The surface that the binder covers on the ribosome maturation factor RimM is built from short strands and the loops between them. Methionines and other hydrophobic side chains lie exposed there, with acidic residues around the edges. The binder, an 80-residue minibinder, lays two helices across this patch.

The RimM target sequence: MENLINIGTIIGTHHLLGSVKMNSIFAETELIIGERVLLEKEDKRKLLTIKNIKRLNDKKLIVDFEEIGNIDQAKELNGFQMKIRRDLLPEKNEDEFYIKDLLGVEVFSDNEKIGEITDVMETAAHDILIIEDIVSKKEIMVPLVDEFVKKIDFKNNRIEVELIEGMRE

The starting binder: EEEEEEDEDDEEEEFEELIEEAVEFLEFLKREGFSPEEVPEYYRFFMLMFKLFRNGEFNSTTRRFFQEFFDEFRRRRFPR

A model of the two together, with the target as the first chain:
Amino acid sequence: MENLINIGTIIGTHHLLGSVKMNSIFAETELIIGERVLLEKEDKRKLLTIKNIKRLNDKKLIVDFEEIGNIDQAKELNGFQMKIRRDLLPEKNEDEFYIKDLLGVEVFSDNEKIGEITDVMETAAHDILIIEDIVSKKEIMVPLVDEFVKKIDFKNNRIEVELIEGMRE
Amino acid sequence: EEEEEEDEDDEEEEFEELIEEAVEFLEFLKREGFSPEEVPEYYRFFMLMFKLFRNGEFNSTTRRFFQEFFDEFRRRRFPR
Repeated sequence: MENLINIGTIIGTHHLLGSVKMNSIFAETELIIGERVLLEKEDKRKLLTIKNIKRLNDKKLIVDFEEIGNIDQAKELNGFQMKIRRDLLPEKNEDEFYIKDLLGVEVFSDNEKIGEITDVMETAAHDILIIEDIVSKKEIMVPLVDEFVKKIDFKNNRIEVELIEGMRE
Repeated sequence: EEEEEEDEDDEEEEFEELIEEAVEFLEFLKREGFSPEEVPEYYRFFMLMFKLFRNGEFNSTTRRFFQEFFDEFRRRRFPR
């Protein structure tokens, strides 16, 4: 029970049979199926068992609990944070990053530096990179998705992007 | 059903859906090779949308404005 990690917050129900919708970017969902997790809101605590998890999108999960069988029970979970034991997770490796680690990273297009990241707008759907263009000094806003962000190289303090023609001009 | 379902997917999900649409539209513009003259105008609208959301100034009026922008663009790209 020590070393718990908050992986998200329950934001609503999903179906009449008691599924909940959870705001979470937690990626390792398969590791916790069948595990007991702590739900916590202020002074209230519940220990529940994950029956199944499905990812709706980058920011949302649908969760079924063994102990929850109807929408009335699921509604009681609104606003609870889900916490899991840290030892269920692999150690962070060098290829993983936190969004805050992107601040100050130099941005390149076709091997030419075009600016650096000054901020990241985090949304439930996508994170948006805020880049100061080295030439114009204007902001370029680029979604953090594979179509635009081709490589993140923290060892060289470098991110490679492909922009839409005209976005700088 | 016996009880009314309470859906907590209100304002935040509506913003989330619009952000998702905007990003998918930008991906589509890139893949389809739209003209350089058209892309800056669309990109500036998306930048405005992102800035309004970032600043907490996004409301039902601005949401409708951007939704109509997406709808108008789709109508213009379909042949008659």

All structures and binding outcomes here are computational estimates, and none has been measured. Each round mutates the running best and is compared with it. Mutations are always in the binder, and residues numbered above 100 always belong to RimM.

Round 1 tries I19->L/K30->V, both in the first helix. I19 rests on the target's A125. K30 forms salt bridges with E147 and E162, hydrogen bonds to the E147 backbone and lies against F148 and I164. The pair is predicted to destabilize the complex severely and is dropped. No reliable pose emerges, so there are no new contacts to read. Losing the lysine is the likelier cause, since valine has neither its reach nor its charge, but I19->L may contribute.

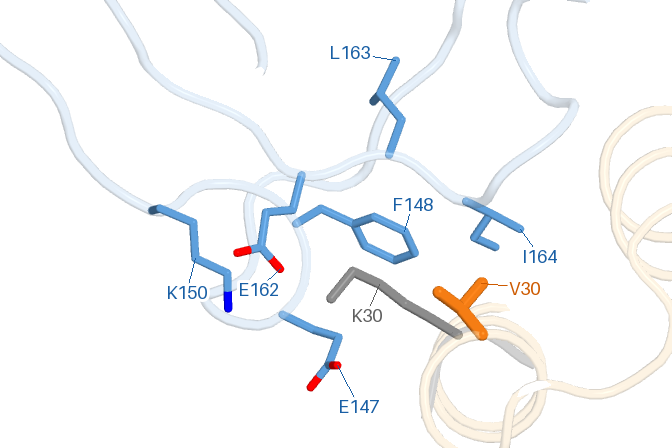
K30->V overlaid on the earlier pose near target E147, F148, E162 and I164, with the old side chain gray, the new one orange and target residues blue. Dashes in these pictures mark polar contacts in a single prediction; the description keeps to bonds found in a majority of the models.

Round 2 makes E6->D/E13->F, in the N-terminal loop and first helix, where neither glutamate has a lasting contact with RimM. Predicted stability is essentially unchanged, and the starting design stays. The new residues also miss the target. A salt bridge from binder R54 to D119 disappears at no evident cost.

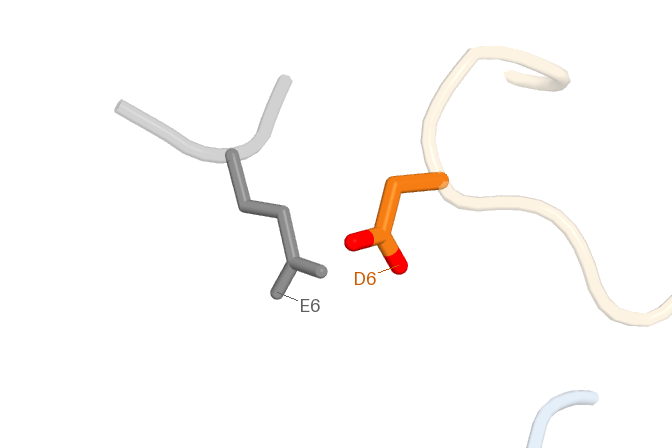
E6->D, with the old binder overlaid on the new pose and no target residue near enough to draw.

Round 3 moves to the second helix with F53->W/R54->K. Both old residues touch the target's M121, and R54 also pairs with D119 and E139. The complex is predicted to be about as stable as before, so neither mutation is kept. Lysine preserves both salt bridges and the M121 contact, suggesting that either positive side chain will serve. The tryptophan, for all its size, only grazes M121.

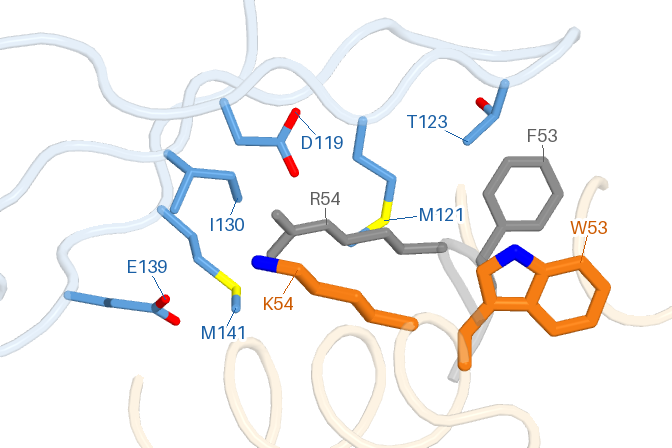
F53->W/R54->K beside target D119, M121, T123 and E139.

In round 4, E8->L/P40->F replaces a first-helix glutamate with no steady partner and a second-helix proline that brushes G166. The prediction hardly moves, and the running best holds. L8 stays clear of RimM, while F40 reaches the target's terminal E169 and the R54 bridge to D119 is lost. An aromatic ring probably gains little against an exposed, charged chain end.

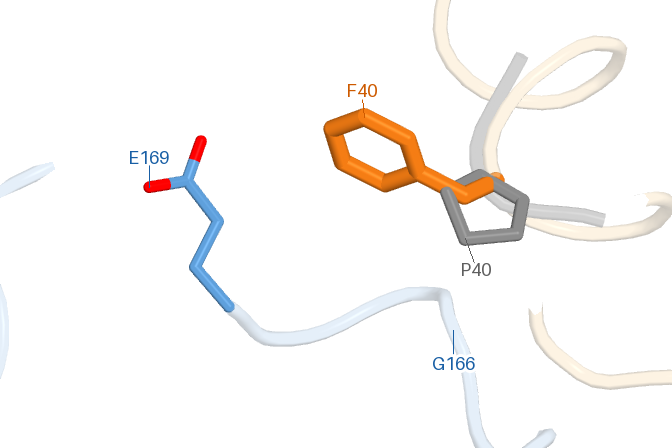
P40->F near target G166 and E169.

Round 5 pairs E20->K/M47->E. E20, in the first helix, lightly touches A125 and H126, and M47, in the second, sits against the target's M141. Together they are predicted to destabilize the complex sharply and are discarded. The model finds no trustworthy pose. A carboxylate beside hydrophobic M141 and acidic E139 is a plausible problem, although the charge reversal at position 20 could matter too.

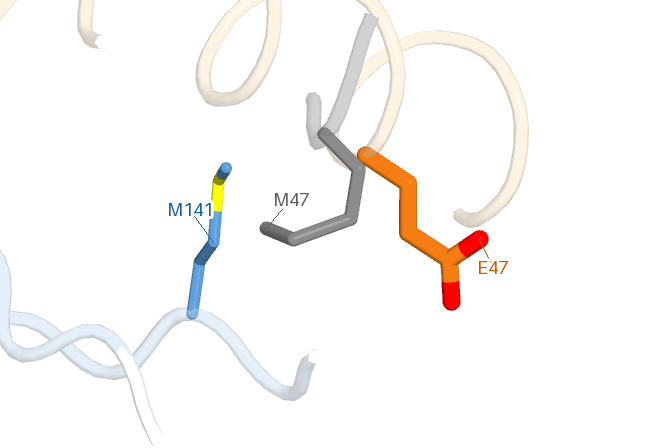
M47->E overlaid on the earlier pose beside target M141.

Round 6 tests E5->P/E27->M. E5 lies in the N-terminal loop without a steady target contact, and E27 presses against V145 and E147 from the first helix. This variant is predicted to stabilize the complex and becomes the running best. M27 keeps both contacts and adds F148, P5 makes none, and R54 lets go of D119. Removing a negative charge next to the target's E147 is the likely benefit, though the proline's share is unknown.

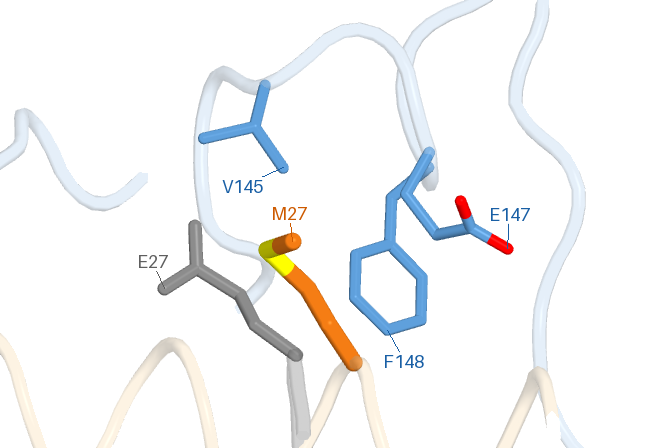
E27->M against target V145, E147 and F148.

Round 7 brings E3->R/Y43->Q. E3 is another loop residue with no lasting contact, whereas Y43, in the second helix, hydrogen bonds to the M141 backbone and leans on M167. The changes are predicted to destabilize the complex and are left behind. R3 finds no partner. Q43 keeps the hydrogen bond but leans on M141 instead, and the binder shifts, gaining some contacts while its L26 leaves I164 and its F46 leaves P143. The hydrogen bond alone seems insufficient, so the ring probably helps seat the binder.

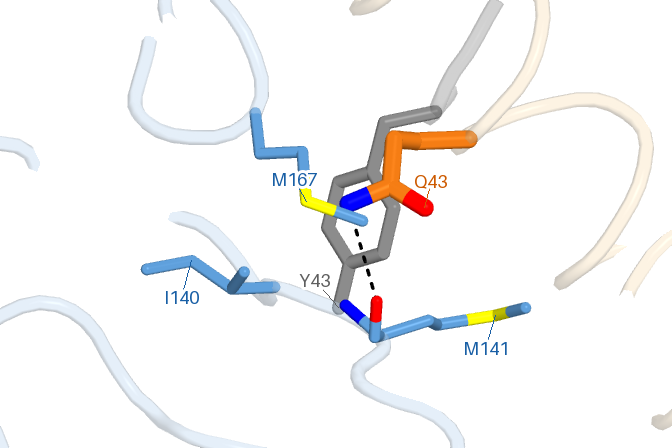
Y43->Q near target I140, M141 and M167, with the old binder overlaid on the new pose.

Round 8 is E20->S/F53->E. In the running best, E20 lies against A125 and H126 and hydrogen bonds to the histidine, while F53 covers M121 and T123. Destabilization is predicted, so the pair is not kept. Serine loses the hydrogen bond and scarcely reaches the loop, and E53 retains only M121. Either the shorter side chain or the charge placed against a methionine could be responsible.

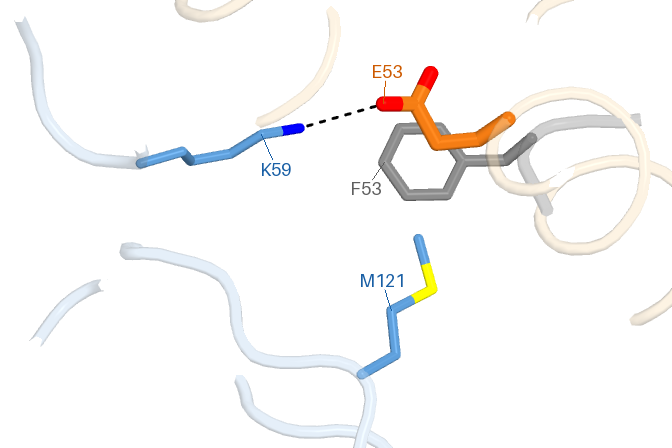
F53->E near target K59 and M121, with the old binder overlaid on the new pose.

For round 9, the mutations are I19->N/R54->Y. I19 touches T123 and A125, and R54 rests on M121 while pairing with E139. The model predicts a much less stable complex, and the running best stands. Yet new contacts abound: N19 hydrogen bonds to T123 and the H126 backbone, and Y54 hydrogen bonds to D119 and spreads over M121, I130 and M141. They may fail to repay the loss of a hydrophobic side chain, the E139 salt bridge and binder L26's contact with P143.

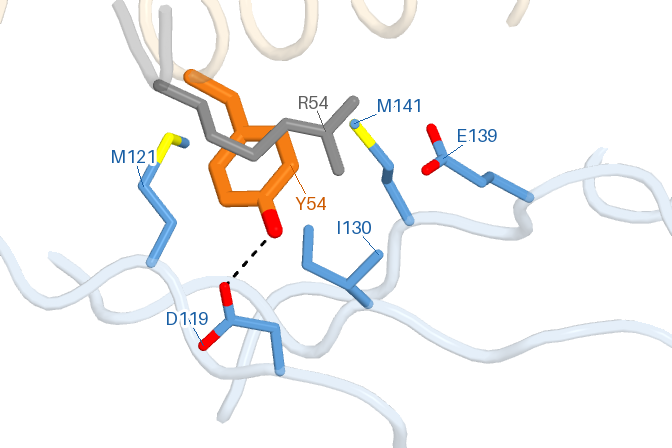
R54->Y among target D119, M121, I130, E139 and M141.

Round 10 introduces E37->P/F50->M. E37 sits in the loop between the helices with no steady partner, and F50, in the second helix, fits among M121, I128 and M141. The pair is predicted to stabilize the complex and is carried forward. M50 holds both methionines but gives up I128, and P37 makes no lasting contact. The pose shifts, bringing binder P40 onto E165 and Y43 onto G166, while I19 and P36 lose their partners. Flexible methionine may let the helix settle, or proline may stiffen the loop; the contacts cannot decide between them.

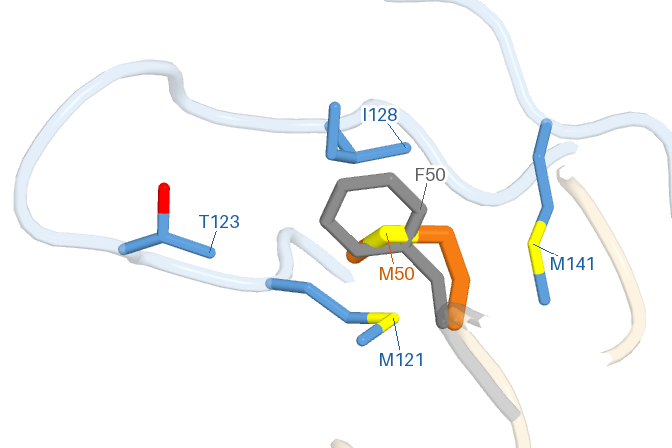
F50->M among target M121, T123, I128 and M141, with the old binder overlaid on the new pose.

Round 11 tries E11->L/M47->K. E11, in the first helix, has no regular contact with RimM, and M47 still lies on M141. Predicted stability stays about level, and the variant is set aside. L11 remains out of contact. K47 keeps M141 and adds a hydrogen bond to the E139 backbone, while binder F53 slips off T123. Lysine's long hydrocarbon stem can apparently stand in for methionine, with its positive tip tolerated near an acidic strand.

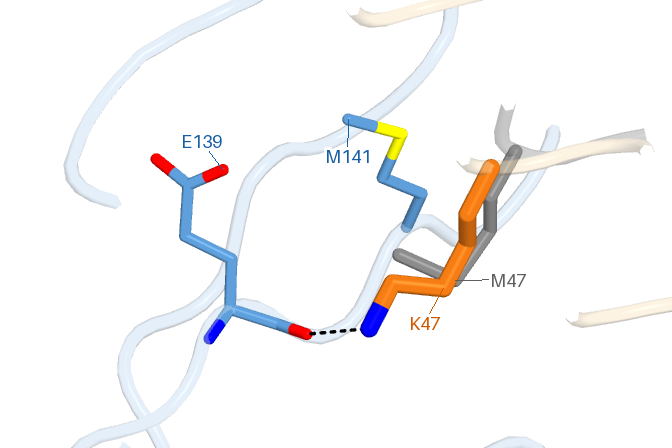
M47->K beside target E139 and M141.

Round 12 combines M27->A/M47->K. At this point M27 touches V145 and E147, and M47 touches M141. The combination is predicted to stabilize the complex and takes over as the running best. A27 touches only E147, and K47 again keeps M141 and bonds to the E139 backbone. Binder I19 regains T123, while K30 loses its backbone hydrogen bond and R31 its packing against E147. Since M47->K made no clear difference in round 11, the alanine is the likelier contributor, though it is never tested alone. Position 27 seems to need freedom from negative charge more than it needs bulk.

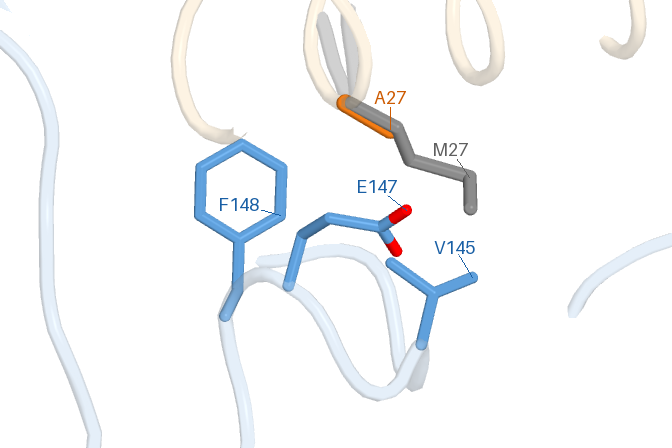
M27->A near target V145, E147 and F148, with the old binder overlaid on the new pose.

Round 13 makes E12->M/Y43->R. E12 has no steady target contact from the first helix, while Y43 bonds to the M141 backbone and lies against G166 and M167. A large destabilization is predicted, and both mutations are dropped. M12 stays off the target. R43 touches I164, G166 and M167, but its hydrogen bond goes to the E165 backbone instead, and binder P40 loses E165 and G166. As with glutamine, a flexible polar side chain appears to be a poor substitute for the ring.

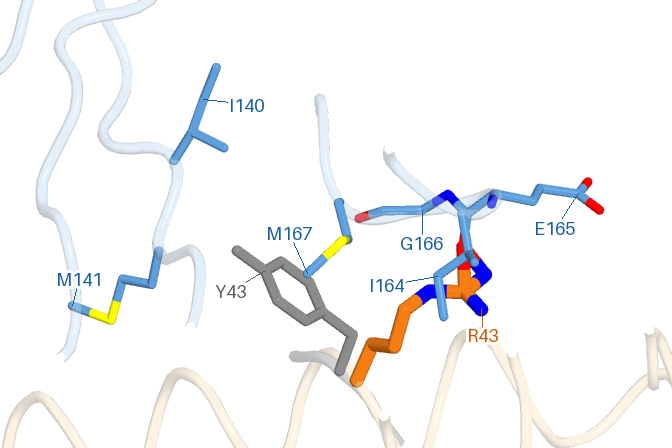
Y43->R near target M141, I164, E165, G166 and M167.

In round 14, F28->E/N55->R alters one residue in each helix, neither in steady contact with RimM. The pair is predicted to leave stability much as it was and is not adopted. Neither replacement engages the target. Elsewhere, binder S35 gains a hydrogen bond to E165 and R31 packs against E147 again, with no apparent benefit.

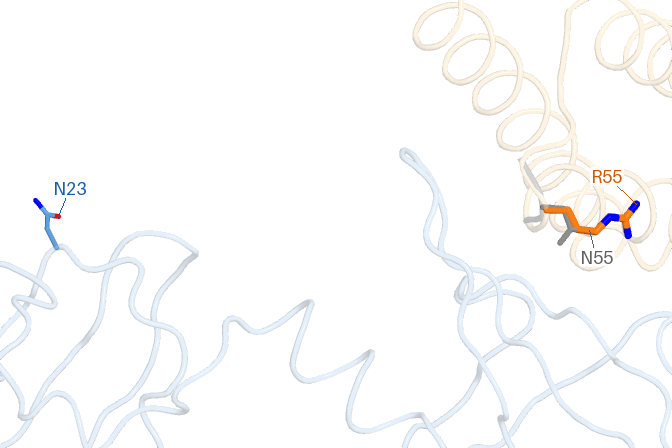
N55->R near the target's N23.

Round 15 tests R54->E/G56->S. R54 has its M121 contact and E139 salt bridge, and G56, in the loop after the second helix, has no steady partner. These mutations are predicted to destabilize the complex, leaving the running best in place. E54 still touches M121 but puts a negative charge near D119, and S56 makes no lasting contact. Binder K51 picks up a salt bridge to E139, apparently too little to compensate. Repulsion would fit the earlier tolerance of lysine here, although losing the glycine may also cost something.

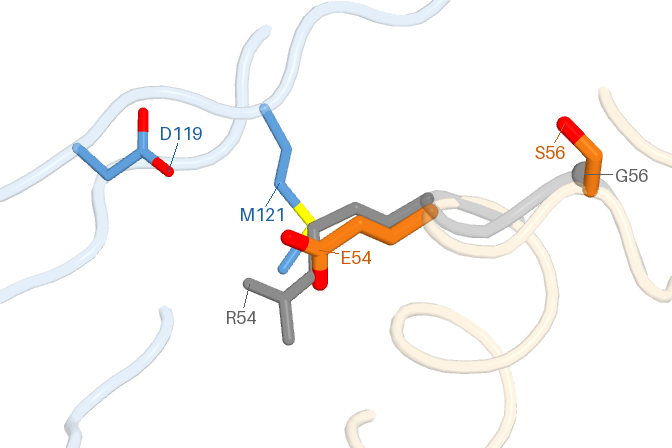
R54->E/G56->S near target D119 and M121, with the old binder overlaid on the new pose.

Round 16 is L26->V/G56->A. L26 reaches from the first helix to F148, and G56 has no regular target contact. The complex is predicted to lose stability, so the pair is rejected. V26 still touches F148, A56 meets the target's I11, and binder M50 and F53 gain I128 and M121 respectively. The contacts do not explain the loss. Valine is shorter and less comfortable in a helix than leucine, and the loop may need glycine's flexibility.

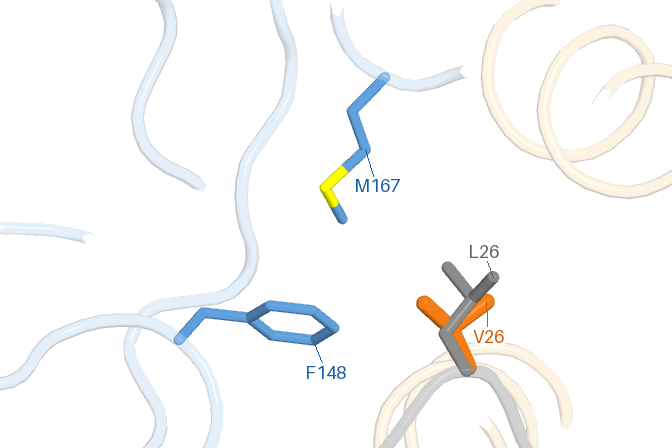
L26->V near target F148 and M167, with the old binder overlaid on the new pose.

The best design overall comes from round 12 and carries E5->P/E27->A/E37->P/M47->K/F50->M relative to the start. Its interface is modelled with confidence, and its complex is predicted to be far more stable than the starting one.

Its sequence: EEEEPEDEDDEEEEFEELIEEAVEFLAFLKREGFSPPEVPEYYRFFKLMMKLFRNGEFNSTTRRFFQEFFDEFRRRRFPR

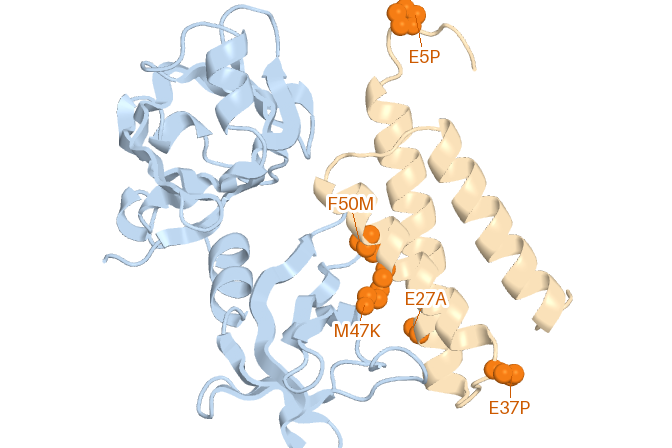
The whole final complex, with RimM pale blue, the binder pale orange and side chains that differ from the start shown as orange spheres.

On this face of RimM, the predictions favor hydrophobic contact in the middle and positive charge at the acidic edges, though paired mutations make each assignment tentative. In the binder's second helix, they favor tyrosine at 43, bonding to the M141 backbone and covering M167. They also favor methionine at 50 against M121 and M141, methionine or lysine at 47, an aromatic residue at 53, and arginine or lysine at 54 facing E139.

In the first helix, the favored designs keep I19 and E20 by the target's T123 to H126 loop, V23 on H126 and P143, and L26 on F148. They have a small, uncharged residue at 27, with K30 and R31 pairing with E162 and E147. The predictions argue against acidic side chains at 27, 47, 53 and 54, against glutamine or arginine at 43, and against shortening L26 or K30 or replacing G56. Extra contacts alone are a poor guide, especially when they cost a salt bridge or a well-seated hydrophobic side chain.